Nanobody design against HisIE

The target is the histidine biosynthesis bifunctional protein HisIE from the Terrabacteria group, possibly a single domain of it. The site spans a helical stretch and neighboring strands and loops, and mixes charged and hydrophobic side chains.

Target sequence: MIPAVVIEEDTKEVLMLAYMNEEAYDKTLETKRTWFYSRSRQSLWNKGGTSGNIQYVQSLYLDCDQDAIAVVVKQVGPACHTGEKTCFHYKII

Starting nanobody: QVQLQESGGGLVQPGGSLRLSCAASGSISSFSAMGWYRQPPGKQREWVATILRSGTTFYADSVKGRFAISRDNAKNTVYLQMNDLKPEDTAVYYCNAARFYRISWGQGTQVTVSS

The two are predicted to dock like this:
């Protein structure tokens, strides 16, 4: 499992963080749509598959230690299931 | 641990063609991706092309329509066909192979495009 941070191409905003196994990673590359793995559901999921809030992959980077991925996307609609643009919308400081 | 060895580099005139080869010490069919990068003189290494296990290919904008990545699983070799070469294509070309997020690099082969 590798963490994937999703970044909006135009704004450079961090939209969400999720995890990929090898199958999710391969599907993301092949389809140019973000695919993730849910440990709680033990299954793959395609972001926006139900909501239509699709993430179109523009580029994908592995970090220098090869332990995280950055996925640059064009986001249709809000990225968060709460309806917010990003999943990082609860300010602490 | 796979070892990768590039070959086919050299000196070529503008507009010319070269085919680079990347021979792997083991089966390439199990890698999720293989690709080519290049390092121009005095610049950072930049991505050129990727071929996925499925055969799907991706290219940098600067080489689209001129370069073609391919592979031969039986020979454990990945190729980069470079056509319509330009002076800005001058670089050391490296191949890589990825099993998921684990990457192996070759030693590089020099390509020089000059009149």
């Amino acid at each position: 499992m590798i963490p994937a941070v999703v970044i909006e191409e135009d704004t450079k905003e961090v939209l969400m963080l999720a995890y990929m196994n090898e199958e999710a990673y391969d599907k993301t590359l092949e389809t140019k749509r973000t695919w993730f793995y849910s440990r709680s559901r033990q299954s793959l999921w395609n972001k926006g598959g139900t909501s239509g809030n699709i993430q179109y992959v523009q580029s994908l980077y592995l970090d220098c230690d090869q332990d995280a991925i950055a996925v640059v996307v064009k986001q249709v609609g809000p990225a968060c299931h709460t309806g917010e643009k990003t999943c990082f919308h609860y300010k602490i400081i | 641990q796979v070892q990768l060895q590039e070959s086919g580099g050299g000196l070529v005139q503008p507009g010319g063609s070269l085919r680079l080869s990347c021979a792997a010490s083991g089966s390439i069919s199990s890698f999720s991706a293989m690709g080519w990068y290049r390092q121009p003189p005095g610049k950072q290494r930049e991505w050129v092309a990727t071929i996925l296990r499925s055969g799907t290919t991706f290219y940098a904008d600067s080489v689209k329509g001129r370069f073609a990545i391919s592979r031969d699983n039986a020979k454990n070799t990945v190729y980069l066909q470079m056509n319509d070469l330009k002076p800005e294509d001058t670089a050391v070309y490296y191949c890589n192979a990825a099993r998921f997020y684990r990457i192996s690099w070759g030693q590089g082969t020099q390509v020089t495009v000059s009149s």

All structures and binding outcomes here come from computational prediction, not measurement. Residues are numbered sequentially along each chain, not by an antibody scheme. Every swap is in the binder, and each candidate is compared with the parent sequence, meaning the best design so far.

In the starting model, the binder's CDR2 lies along the target's helical stretch. L52 packs against target L29 and E30, R53 forms salt bridges with target E22 and D26, S54 and T56 hydrogen-bond to target E30, and F58 rests on target K32. In CDR3, F100 contacts target I2, N21, E22 and Y25, Y101 touches target I2, and I103 lies against target L62 while its backbone hydrogen-bonds to target Q66.

F100R is predicted to be unfavorable for binding. The CDR3 phenylalanine sits among target I2, N21, E22 and Y25, and with arginine the model finds no reliable placement for the binder. Although target E22 offers an opposite charge, a flexible, charged side chain probably cannot replace a flat ring against I2 and Y25.

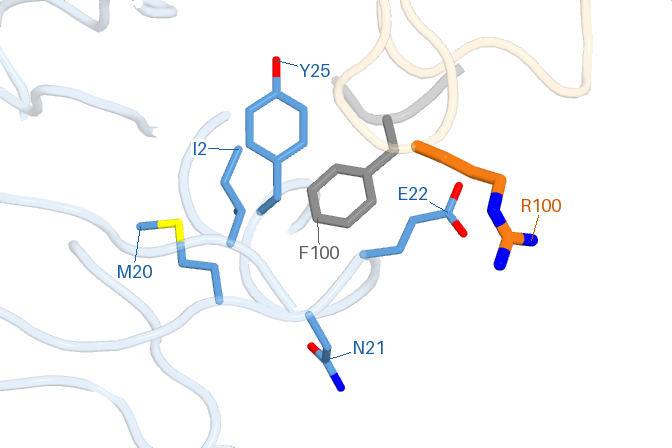
F100R beside target I2, M20, N21, E22 and Y25, with the old side chain in gray, the new one in orange and target residues in blue. Dashes in these pictures mark polar contacts in a single prediction; only those that persist from model to model count as bonds in the text.

Our model suggests that L52Y/R53K/T56R hinders recognition of the target. These CDR2 swaps disturb the packing on target L29 and E30, the salt bridges to target E22 and D26, and a hydrogen bond to E30 all at once. The resulting complex is too uncertain to assign blame.

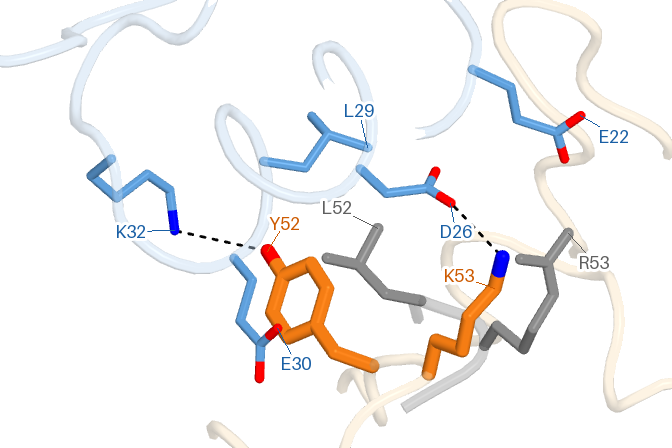
L52Y and R53K with target E22, D26, L29, E30 and K32.

Relative to the parent sequence, F100V reduces predicted binding. Again no dependable binding geometry emerges. Valine is hydrophobic but short, so it seems that spanning target I2 to Y25 takes the size or shape of the ring as well.

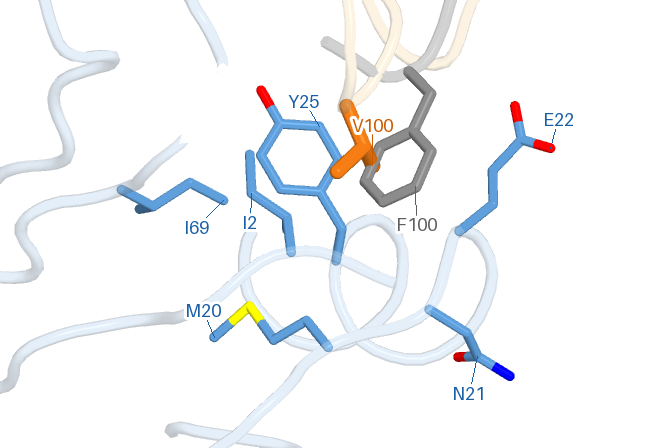
F100V with target I2, M20, N21, E22, Y25 and I69.

S32G/A98N is predicted to be highly favorable for binding. In CDR1, glycine gives up the serine's faint contact with target D26. In CDR3, where alanine made no lasting contact, the asparagine amide hydrogen-bonds to target Y25. Nearby, binder R99 gains packing and a salt bridge with target E22, and F100 reaches target M20. A better-seated CDR3 is a plausible explanation, though neither swap is tested alone. This candidate becomes the parent sequence.

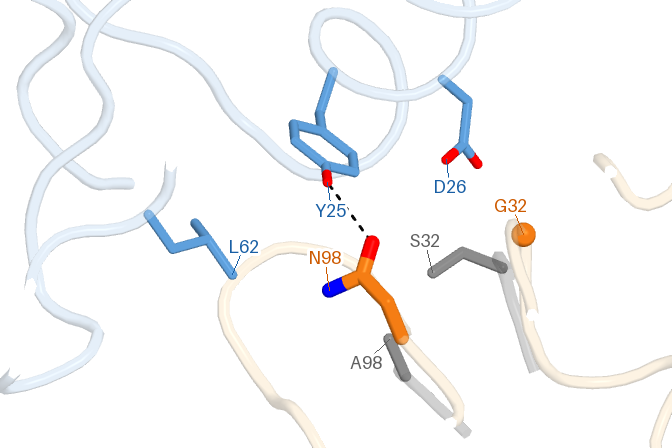
A98N and S32G with target Y25, D26 and L62.

Our model suggests that F100L/I103V greatly hinders recognition of the target. Both CDR3 side chains shrink, one from the patch around target I2, M20 and Y25, the other from target L62. The binder has no convincing placement, so lost hydrophobic coverage is only a likely cause, and the two swaps cannot be separated.

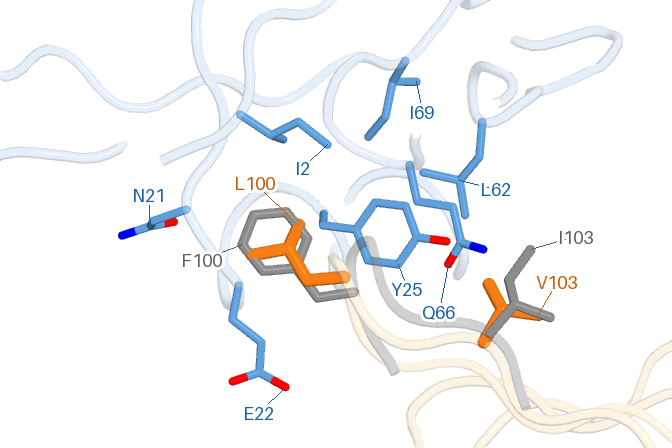
F100L and I103V with target I2, N21, E22, Y25, L62, Q66 and I69.

The Y101T variant improves predicted binding over the parent sequence. The CDR3 tyrosine lay against target I2 and Q66. Threonine keeps the I2 contact, and its backbone now hydrogen-bonds to Q66, while binder I103 loses its own backbone bond to that residue. The smaller side chain may let the loop settle more comfortably against the target. Y101T is carried forward.

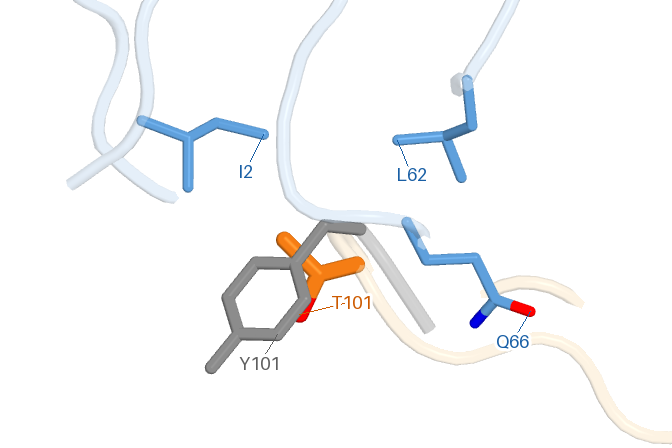
Y101T with target I2, L62 and Q66.

S30G is predicted to be neutral for binding. Neither serine nor glycine at this CDR1 position makes sustained contact with the target, which fits the lack of effect. The parent sequence stays.

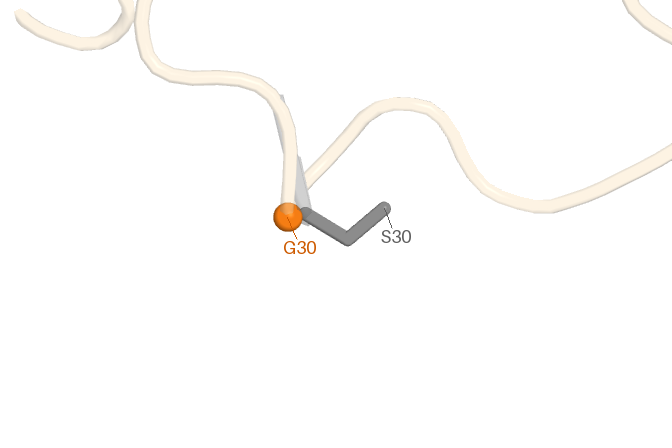
S30G, with no target residue close enough to be drawn.

Our model suggests that T56V/F58G/R99S hinders recognition of the target. Valine drops a marginal contact with target E30, glycine removes the ring from target K32, and serine only grazes target E22, where arginine formed a salt bridge. Binder L52 and S54 also let go of target E30, and T101 loses its bond to target Q66. The interface loosens in both loops, with no single swap clearly responsible.

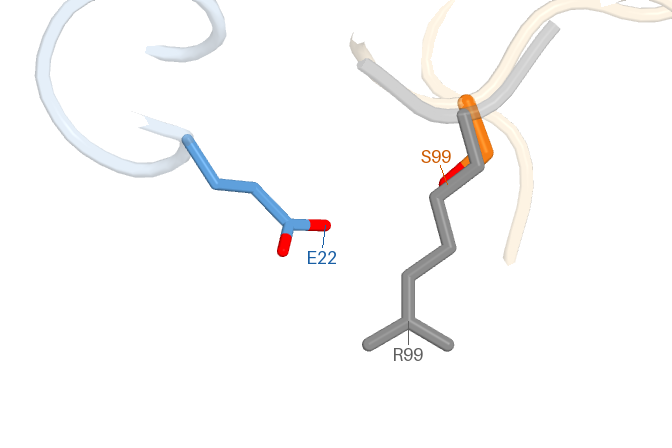
R99S with target E22.

Compared with the parent sequence, R53K/S54N/R99Y sharply reduces predicted binding. Lysine keeps the charge but not the salt bridge to target D26. Asparagine merely brushes target E30, which also loses its packing with binder L52. Tyrosine still packs against target E22 but offers a hydrogen bond in place of a salt bridge. The combined loss probably reflects weaker pairing with all three acidic residues.

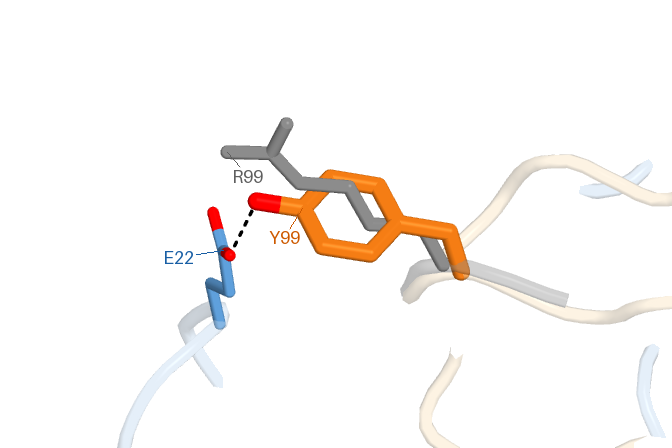
R99Y with target E22.

L52M is predicted to be highly unfavorable for binding. Methionine still meets target L29 but no longer packs against target E30. Leucine's branched shape may cover both in a way that a linear, flexible chain does not, though the penalty is large for so small a change in contacts.

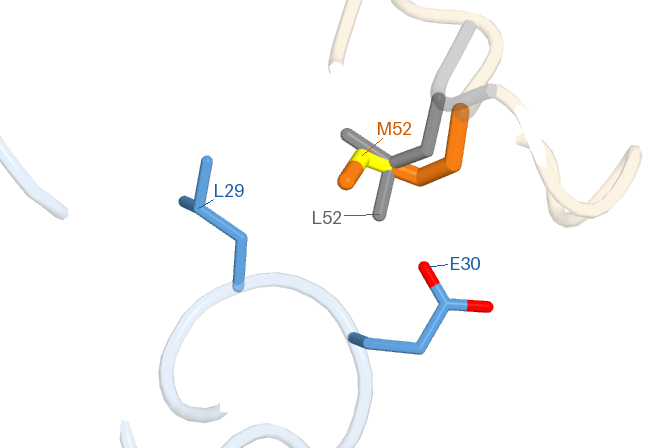
L52M with target L29 and E30.

Our model suggests that F100S greatly hinders recognition of the target. The ring's contacts with target I2, N21, E22 and Y25 give way to a complex the model cannot resolve. Serine is small and polar, and as with arginine and valine, the missing aromatic surface is the likely cause.

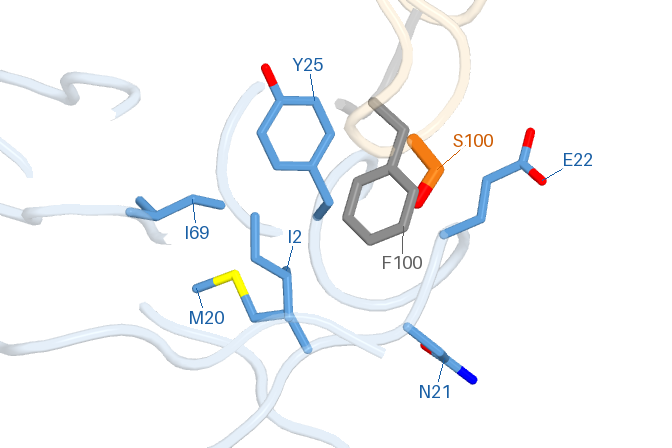
F100S with target I2, M20, N21, E22, Y25 and I69.

Against the parent sequence, L52F/T101I brings a steep drop in predicted binding. Phenylalanine adds bulk at target L29 and E30, and isoleucine replaces the threonine that meets target I2 and Q66. Crowding at either spot is possible, but the predicted placement is too unreliable to tell.

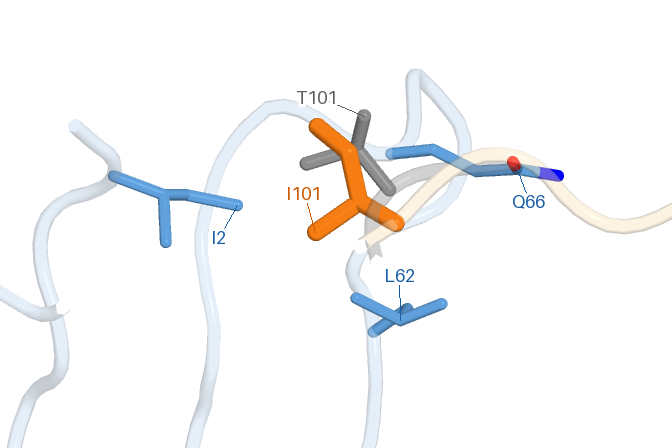
T101I with target I2, L62 and Q66.

R102M is predicted to be neutral for binding. Both side chains only skim target Q66, so the charge at this CDR3 position appears to contribute little. The swap is not kept.

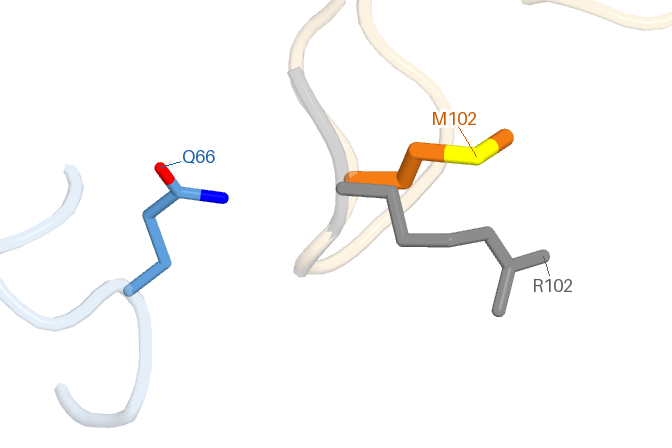
R102M with target Q66.

Our model suggests that F58Y/N98A/F100G greatly hinders recognition of the target. It adds a hydroxyl to the ring on target K32, removes the amide that bonds to target Y25, and strips away the side chain at binder position 100. No trustworthy complex results. Losing F100 could be enough, judging by the single swaps there, so this says little about the other two.

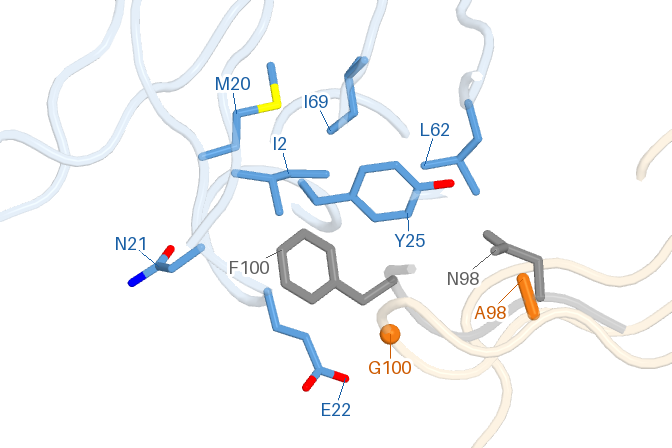
F100G and N98A, laid onto the earlier design's pose, with target I2, M20, N21, E22, Y25, L62 and I69.

Relative to the parent sequence, L52P lowers predicted binding. Like methionine, proline keeps target L29 and loses target E30. CDR2 rearranges its contacts: S54 trades its hydrogen bond to target E30 for packing, while T56 bonds to the E30 backbone and touches target K32. These gains apparently do not make up for what leucine provides.

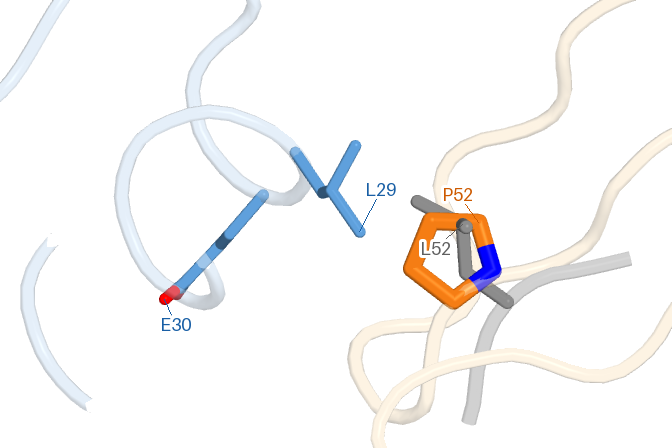
L52P with target L29 and E30.

I103P is predicted to be highly unfavorable for binding. Isoleucine lies against target L62 and Q66, whereas proline reaches only Q66. Binder T101 picks up L62 but loses its backbone hydrogen bond to Q66. Proline's constrained backbone may distort CDR3 in addition to offering less hydrophobic reach.

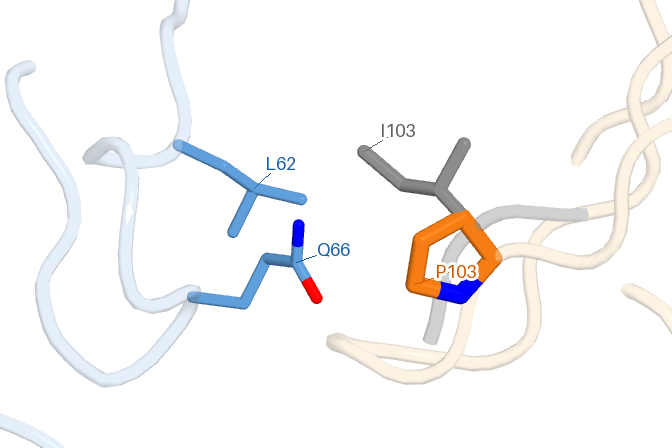
I103P with target L62 and Q66.

Our model suggests that S30G/G32S/T56S enhances recognition of the target. The restored CDR1 serine at position 32 packs against target Y25 and hydrogen-bonds to target D26, where glycine made no stable contact. G30 stays clear of the target, S56 gives up a slight touch on target E30, and S54 gains a backbone hydrogen bond to E30. S30G alone was neutral, so the other two swaps are likelier sources of the gain, but they are not separated. The result also hints that the earlier gain did not depend on glycine at 32. All three swaps are kept.

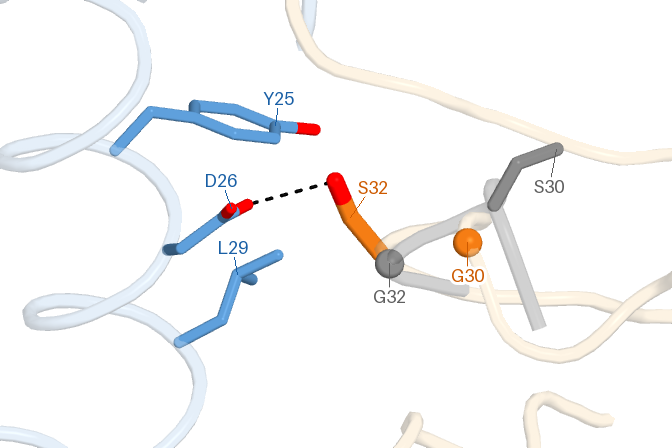
G32S and S30G with target Y25, D26 and L29.

This last candidate is the best overall. It differs from the start by S30G/T56S/A98N/Y101T, has a confidently modelled interface, and is predicted to bind far better.

Final sequence: QVQLQESGGGLVQPGGSLRLSCAASGSISGFSAMGWYRQPPGKQREWVATILRSGSTFYADSVKGRFAISRDNAKNTVYLQMNDLKPEDTAVYYCNANRFTRISWGQGTQVTVSS

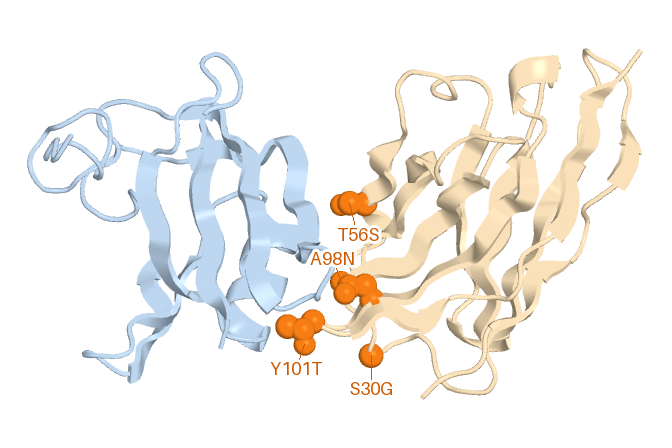
The final complex, with the target in pale blue, the binder in pale orange and side chains that differ from the start as orange spheres.

For this target, the predictions favor two well-fitted hydrophobic anchors on the binder: phenylalanine at 100, against target I2, M20, N21, E22 and Y25, and leucine at 52, across target L29 and E30. They also favor isoleucine at 103 over proline beside target L62, and compact threonine at 101 over tyrosine, with its backbone bonded to target Q66.

Around these, the best models pair the target's acidic face with arginines and small hydrogen-bonding side chains: binder R99 with target E22, R53 and S32 with target D26, and S54 with target E30. Binder N98 bonds to target Y25, and F58 covers target K32. Evidence for these positions comes from combined swaps and is less certain. Binder positions 30 and 102 tolerate the changes tried. The predictions argue against smaller or charged residues at 100, reshaping the leucine at 52, proline at 52 or 103, and giving up several contacts with the acidic face at once.